Mutations in a minibinder for janus-B

The target is sex-regulated protein janus-B from Onchocercidae, or possibly one domain of it.

Target sequence: MPLTDIPDVKIDPDGVFKYILIKVVEKASKKEKLIVRGYARCDYHGDVLEETEKELGSDYELVCLGGGRIRHESKDHNILVYGYSQDVPDVDIDSEGLFKYIMIKVTAKPTGEEKLIIRGYKHCKWHKNIFKQTEKEIGTSFSLKCIGGGRIKHEPQKKNLFVYGYSQRYGQAKHEKTVDLLQKKYPEYKITYSYEGY

Starting binder sequence: ERFTYGLAISRDGKDVVLVVSSTSRSGPLVVLRSSRPISSARLRIRRRYADVEIRFRDGSRRRYRVDRRTGRVTRLR

This is the structural model for those sequences.
Amino acid sequence: MPLTDIPDVKIDPDGVFKYILIKVVEKASKKEKLIVRGYARCDYHGDVLEETEKELGSDYELVCLGGGRIRHESKDHNILVYGYSQDVPDVDIDSEGLFKYIMIKVTAKPTGEEKLIIRGYKHCKWHKNIFKQTEKEIGTSFSLKCIGGGRIKHEPQKKNLFVYGYSQRYGQAKHEKTVDLLQKKYPEYKITYSYEGY
Amino acid sequence: ERFTYGLAISRDGKDVVLVVSSTSRSGPLVVLRSSRPISSARLRIRRRYADVEIRFRDGSRRRYRVDRRTGRVTRLR
Repeated sequence: MPLTDIPDVKIDPDGVFKYILIKVVEKASKKEKLIVRGYARCDYHGDVLEETEKELGSDYELVCLGGGRIRHESKDHNILVYGYSQDVPDVDIDSEGLFKYIMIKVTAKPTGEEKLIIRGYKHCKWHKNIFKQTEKEIGTSFSLKCIGGGRIKHEPQKKNLFVYGYSQRYGQAKHEKTVDLLQKKYPEYKITYSYEGY
Repeated sequence: ERFTYGLAISRDGKDVVLVVSSTSRSGPLVVLRSSRPISSARLRIRRRYADVEIRFRDGSRRRYRVDRRTGRVTRLR
């Protein structure tokens, strides 16, 4: 299949799903073009890339140049795209109470883009429960590494957050970094930390 | 004439690329190369124009208009 016959755009007509921007390089000529692919049937950005590799065969080298999540409303001629890091909130914690938390390094598999996120939920008895829930919610387009944990006391009526303790399984998070992330979401809060406690 | 459009944000979050597939026009068009990270971009297709609204991570926005016939990009306010 010649390079000019490769469709520039193949995206499903409606829905919210993963998309990638691909540079397609014809090995023999070094000619190249950019294409967009996005399929609701694909759970991961890597699946979209693998399907495209199978379609095009070994005559082409594919390089992922971008991607994320797309909302396509083809009837209304609307496309809304997000980058990788915009699909994962920096902070998701319960609105009140005392609960375990973890700090996770999230890496977008196609791009290598990284960020730190905070997760903590009262219903999670163990720090590993938080990690498993986060894996399930974020999906496998991202690589996750837990880099520590602790506890958070969230007192919304006093506009207080207190970060302390550690995880026996994951070690102690760098709580000052947790405070930095929390302060962005809760700018009017008094947010403090301690490396003591459990 | 039927057009298929794709819109993408680059890996580093700084470029917005419009990709067009039609019988008369095909290929990528860089709408914006920015020094600031982009959180999202929205494409609306009009009869004569493709309008792109870009939202940066800092919450600011910019609008661009692409002439569908010529591929020329104009910054709107």

All structures and binding effects described here come from computation, and none is an experimental result.

What does A41E, in the binder's fourth strand, do to the starting design?

Prediction: It is expected to hurt badly. A41 makes a backbone hydrogen bond with the target's V81, whereas the glutamate design finds no reliable binding position. A longer, charged side chain may not fit where the two backbones meet. The starting design remains the current lead.

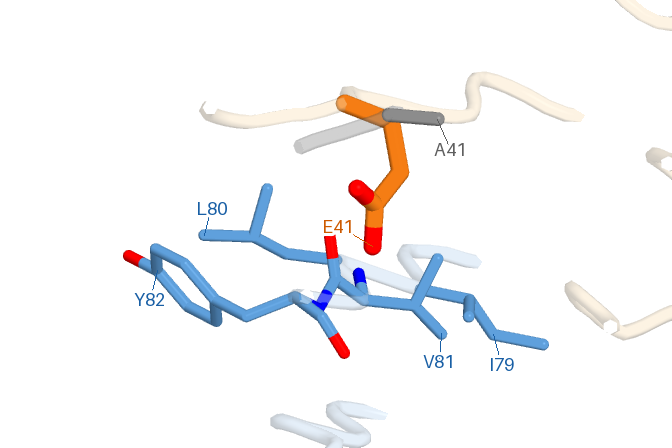
A41E overlaid on the earlier design's pose near target I79, L80, V81 and Y82, with the old side chain gray, the new one orange and target residues blue. Dashes in these pictures mark polar contacts in a single prediction; the description keeps to bonds found in a majority of the models.

How does V19I, in the binder's second strand, fare?

Prediction: This design is predicted to bind better. V19 rests against the target's D8, V9 and V36. I19 keeps D8 and V9 but exchanges V36 for L34 and I35, and the binder's S21 gains a hydrogen bond to D8. Isoleucine's extra carbon probably suits this largely nonpolar patch. V19I is carried forward as the current lead.

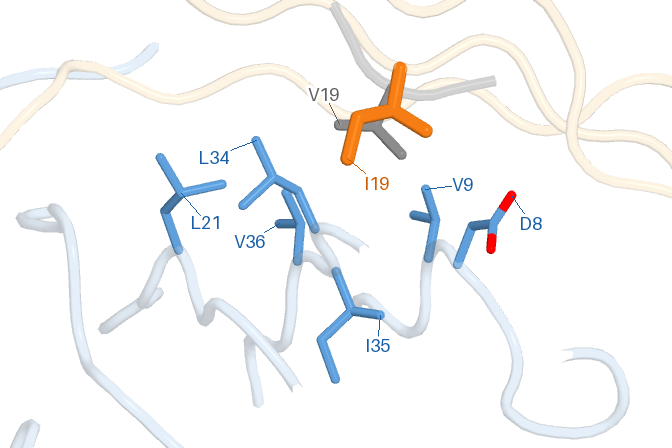
V19I with target D8, V9, L21, L34, I35 and V36.

What happens when the current lead takes A41Q?

Prediction: The design is predicted to bind far worse. Alanine's backbone bond to the target's V81 gives way to an uncertain placement of the binder. Glutamine is about as large as glutamate but neutral, so charge alone is unlikely to explain the trouble here.

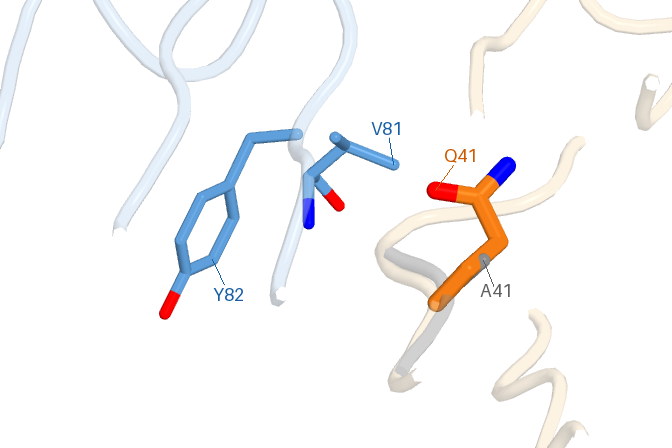
A41Q overlaid on the earlier design's pose, with target V81 and Y82.

What about A41P?

Prediction: Proline is expected to hurt severely, and no dependable complex emerges. Its ring takes up room and removes the backbone NH that a strand uses for pairing. Either could disrupt the hydrogen bonding that alanine has with the target's V81.

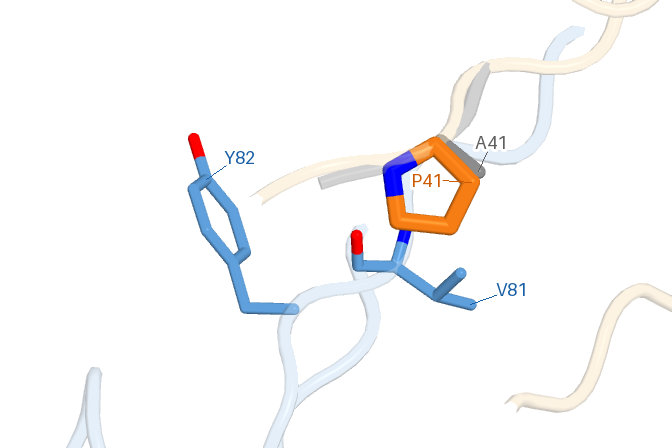
A41P overlaid on the earlier design's pose, with target V81 and Y82.

What is the effect of A8Q, in the binder's first strand?

Prediction: The design is predicted to bind much worse. A8 sets its methyl group against the target's Y19 and L21, while the glutamine design has no trustworthy fit. The space between these residues may be too tight for a long side chain.

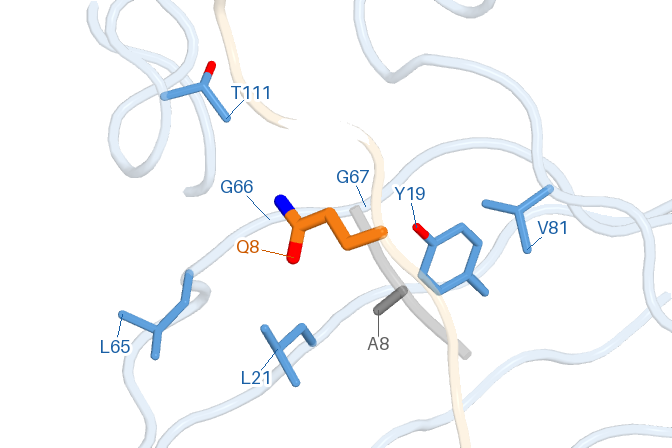
A8Q with target Y19, L21, L65, G66, G67, V81 and T111.

How does S10N, in the loop after that strand, compare with the current lead?

Prediction: It is predicted to bind worse. S10 only grazes the target's L65 and G66, and asparagine adds just a faint touch on L21. The binder's I19 also picks up the target's V36. These small shifts do not explain the decline, and serine stays.

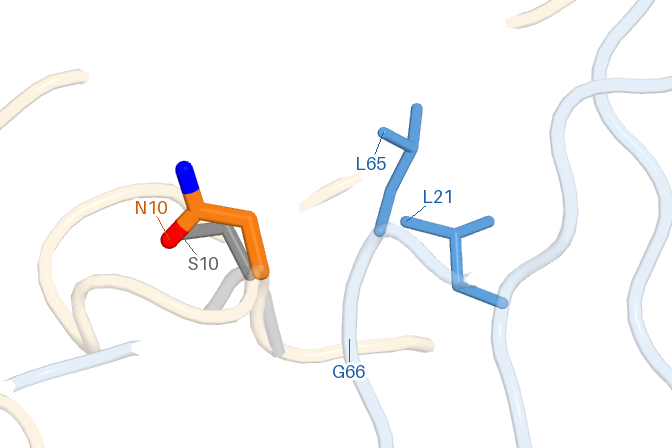
S10N with target L21, L65 and G66.

What does R42M do in the binder's fourth strand?

Prediction: Binding is expected to stay about the same. Arginine and methionine both lie against the target's L80, which suggests that the contact depends on the nonpolar length of the side chain and has little need of a charge. The current lead keeps R42.

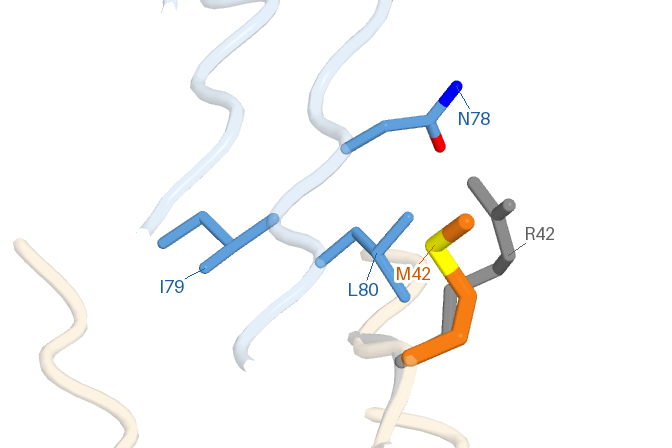
R42M with target N78, I79 and L80.

How does the binder respond to A41M?

Prediction: This design is predicted to bind far worse. Where alanine pairs with the backbone of the target's V81, methionine leaves the binder without a convincing position. Since methionine is nonpolar and flexible, size looks like a more probable obstacle than polarity.

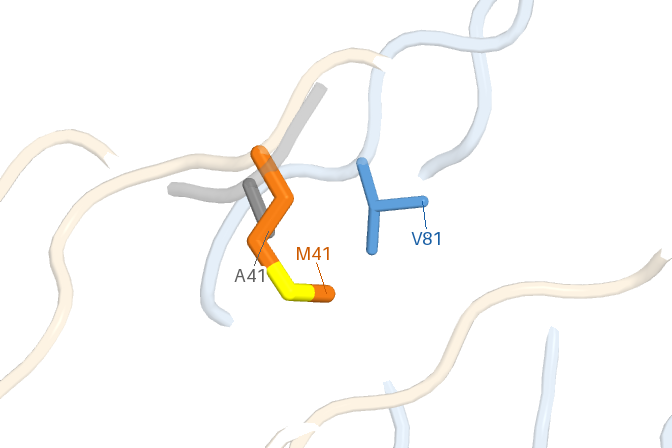
A41M with target V81.

What follows from R11H, in the loop between the binder's first two strands?

Prediction: The mutation is expected to help. In the current lead, R11 touches the target's L65 and shares a backbone hydrogen bond with it. H11 keeps both, adds a hydrogen bond to the backbone of C64, and nestles against C64, G66, Y84 and S141. A compact ring that can both pack and hydrogen bond seems to suit this site, even though the binder's T4 loses contact with the target's V9. The current lead now carries V19I and R11H.

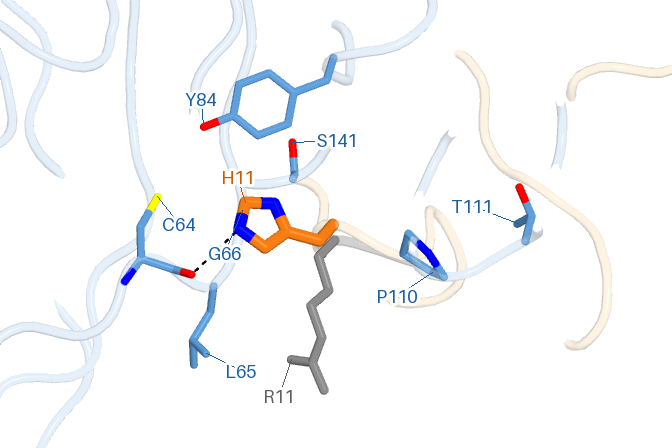
R11H with target C64, L65, G66, Y84, P110, T111 and S141.

What does S39R change in the binder's fourth strand?

Prediction: Predicted binding is essentially unchanged. S39 has a backbone hydrogen bond with the target's G83 and leans on Q86, whereas R39 only brushes Y82, G83 and Q86. The binder's T4 regains the target's V9, which may offset that loss. The mutation is not kept.

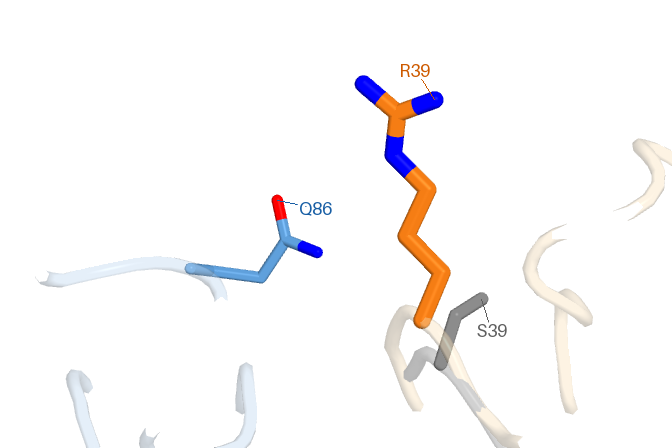
S39R with target Q86.

What happens with E1D, at the binder's N-terminus?

Prediction: It is expected to hurt. Neither glutamate nor the shorter aspartate makes lasting contact with the target, and the binder's T4 regains the target's V9. The contacts offer no explanation, and E1 stays.

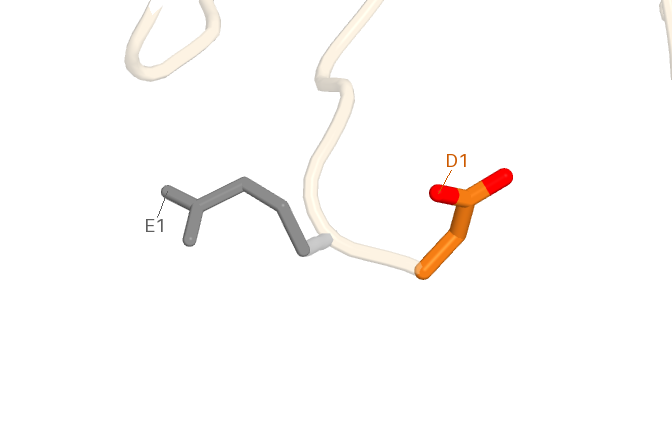
E1D with the old binder overlaid on the new pose, and no target residue near enough to draw.

How does G6A, in the binder's first strand, fare?

Prediction: The design is predicted to bind worse. G6 lies lightly beside the target's V9 and V36, and alanine packs against both. The binder's R2 also reaches the target's P7, and its F3 reaches I11 and P13. However, the binder's L7, I19 and S21 lose their packing on the target's I79, L34 and D8, respectively. The added methyl group may nudge the binder out of a better seating, and glycine is retained.

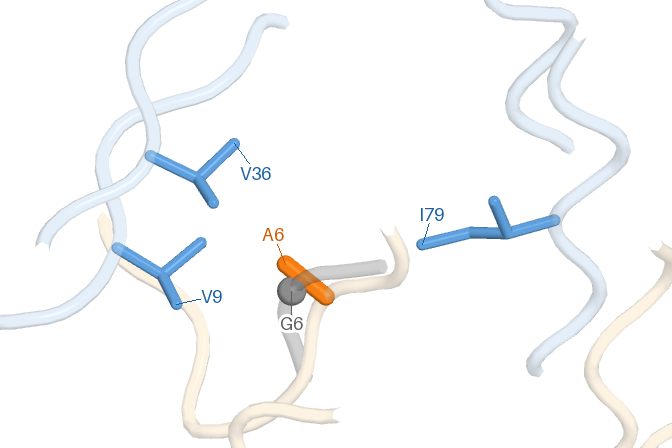
G6A with target V9, V36 and I79.

What is the effect of D12N, in the loop beside the binder's H11?

Prediction: Removing this charge is expected to hurt. D12 skims the target's T111, and N12 skims E113 instead. Such faint contacts leave the cause unclear. The current lead keeps D12.

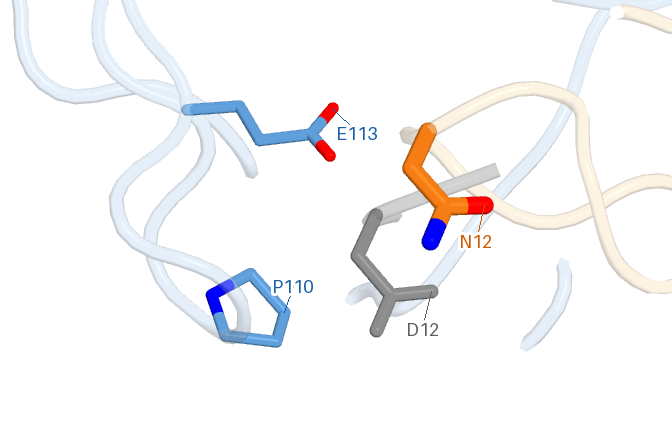
D12N with target P110 and E113.

How does A8M compare with the current lead?

Prediction: It is predicted to bind much worse. Alanine's packing on the target's Y19 and L21 is replaced by no reliable arrangement. Methionine would normally suit such nonpolar neighbors, so this result and that of glutamine both point to a shortage of room.

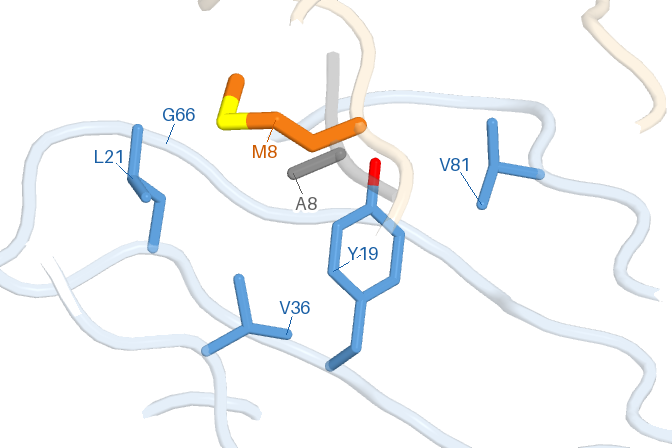
A8M with target Y19, L21, V36, G66 and V81.

What does A41T do?

Prediction: Threonine is expected to hurt greatly. It preserves alanine's backbone hydrogen bond with the target's V81 and adds packing on that residue, while the binder's T4 regains the target's V9. But the binder's I9 loses its backbone bond with the target's G67 and its packing on Y82 and G83. Even a small branched side chain appears to push a neighboring part of the interface apart.

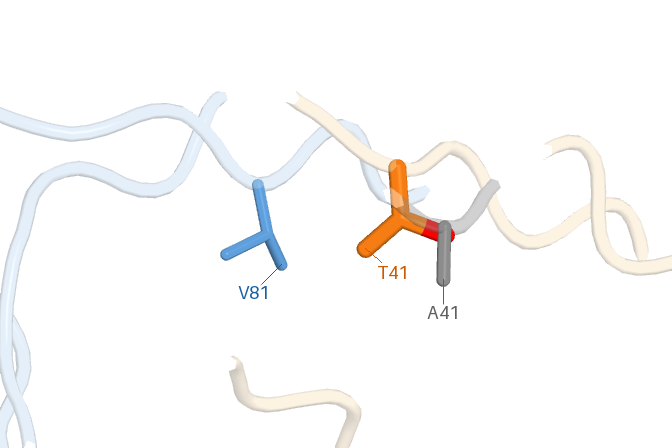
A41T with target V81.

What happens with A41K?

Prediction: The lysine design is predicted to bind far worse. Unlike the current lead, with A41 bonded to the backbone of the target's V81, it has no credible bound position. A positive side chain thus joins the negative and neutral ones, again consistent with crowding.

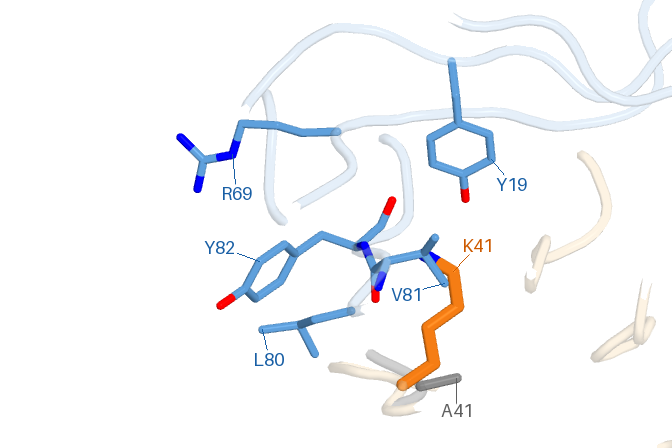
A41K overlaid on the earlier design's pose, with target Y19, R69, L80, V81 and Y82.

The best design overall carries V19I and R11H. It is predicted to bind far better than the starting design, and its interface is modelled with confidence.

Final binder sequence: ERFTYGLAISHDGKDVVLIVSSTSRSGPLVVLRSSRPISSARLRIRRRYADVEIRFRDGSRRRYRVDRRTGRVTRLR

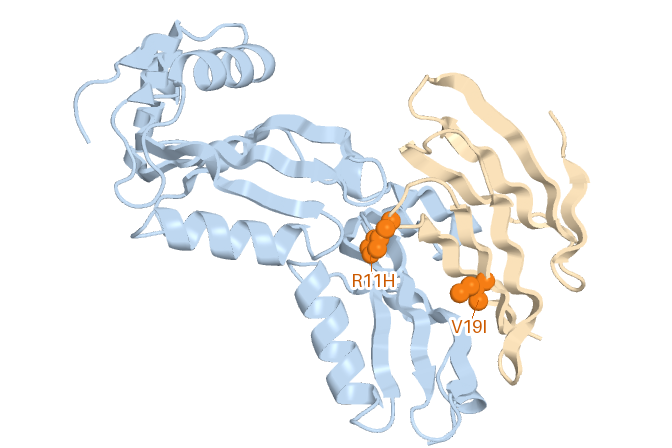
The whole final complex, with the target pale blue, the binder pale orange and the side chains that differ from the start as orange spheres.

What does this target want from a binder?

The predictions favor close backbone pairing. In the binder's fourth strand, S39, A41, L43 and I45 hydrogen bond with the backbone of the target's G83, V81, I79 and H77. The binder's I9 and H11 do the same with the target's G67 and L65. Small side chains are preferred at the close approaches: alanine at binder positions 8 and 41, and glycine at 6.

Larger nonpolar residues sit around these points. The binder's L7 and I9 share the target's V81, and isoleucine is favored over valine at binder position 19, against the target's V9, L34 and I35. Histidine is favored over arginine at binder position 11, where it combines packing with a hydrogen bond to the target's C64. The binder's S21 and S26 hydrogen bond to the target's D8, although neither was varied.

Binder position 42 accepts arginine or methionine, and position 39 serine or arginine, with little predicted difference. The predictions also favor keeping the binder's E1, S10 and D12, for reasons the contacts do not reveal. Above all, they argue against added bulk at binder positions 8 and 41, where every replacement tried is expected to weaken binding sharply.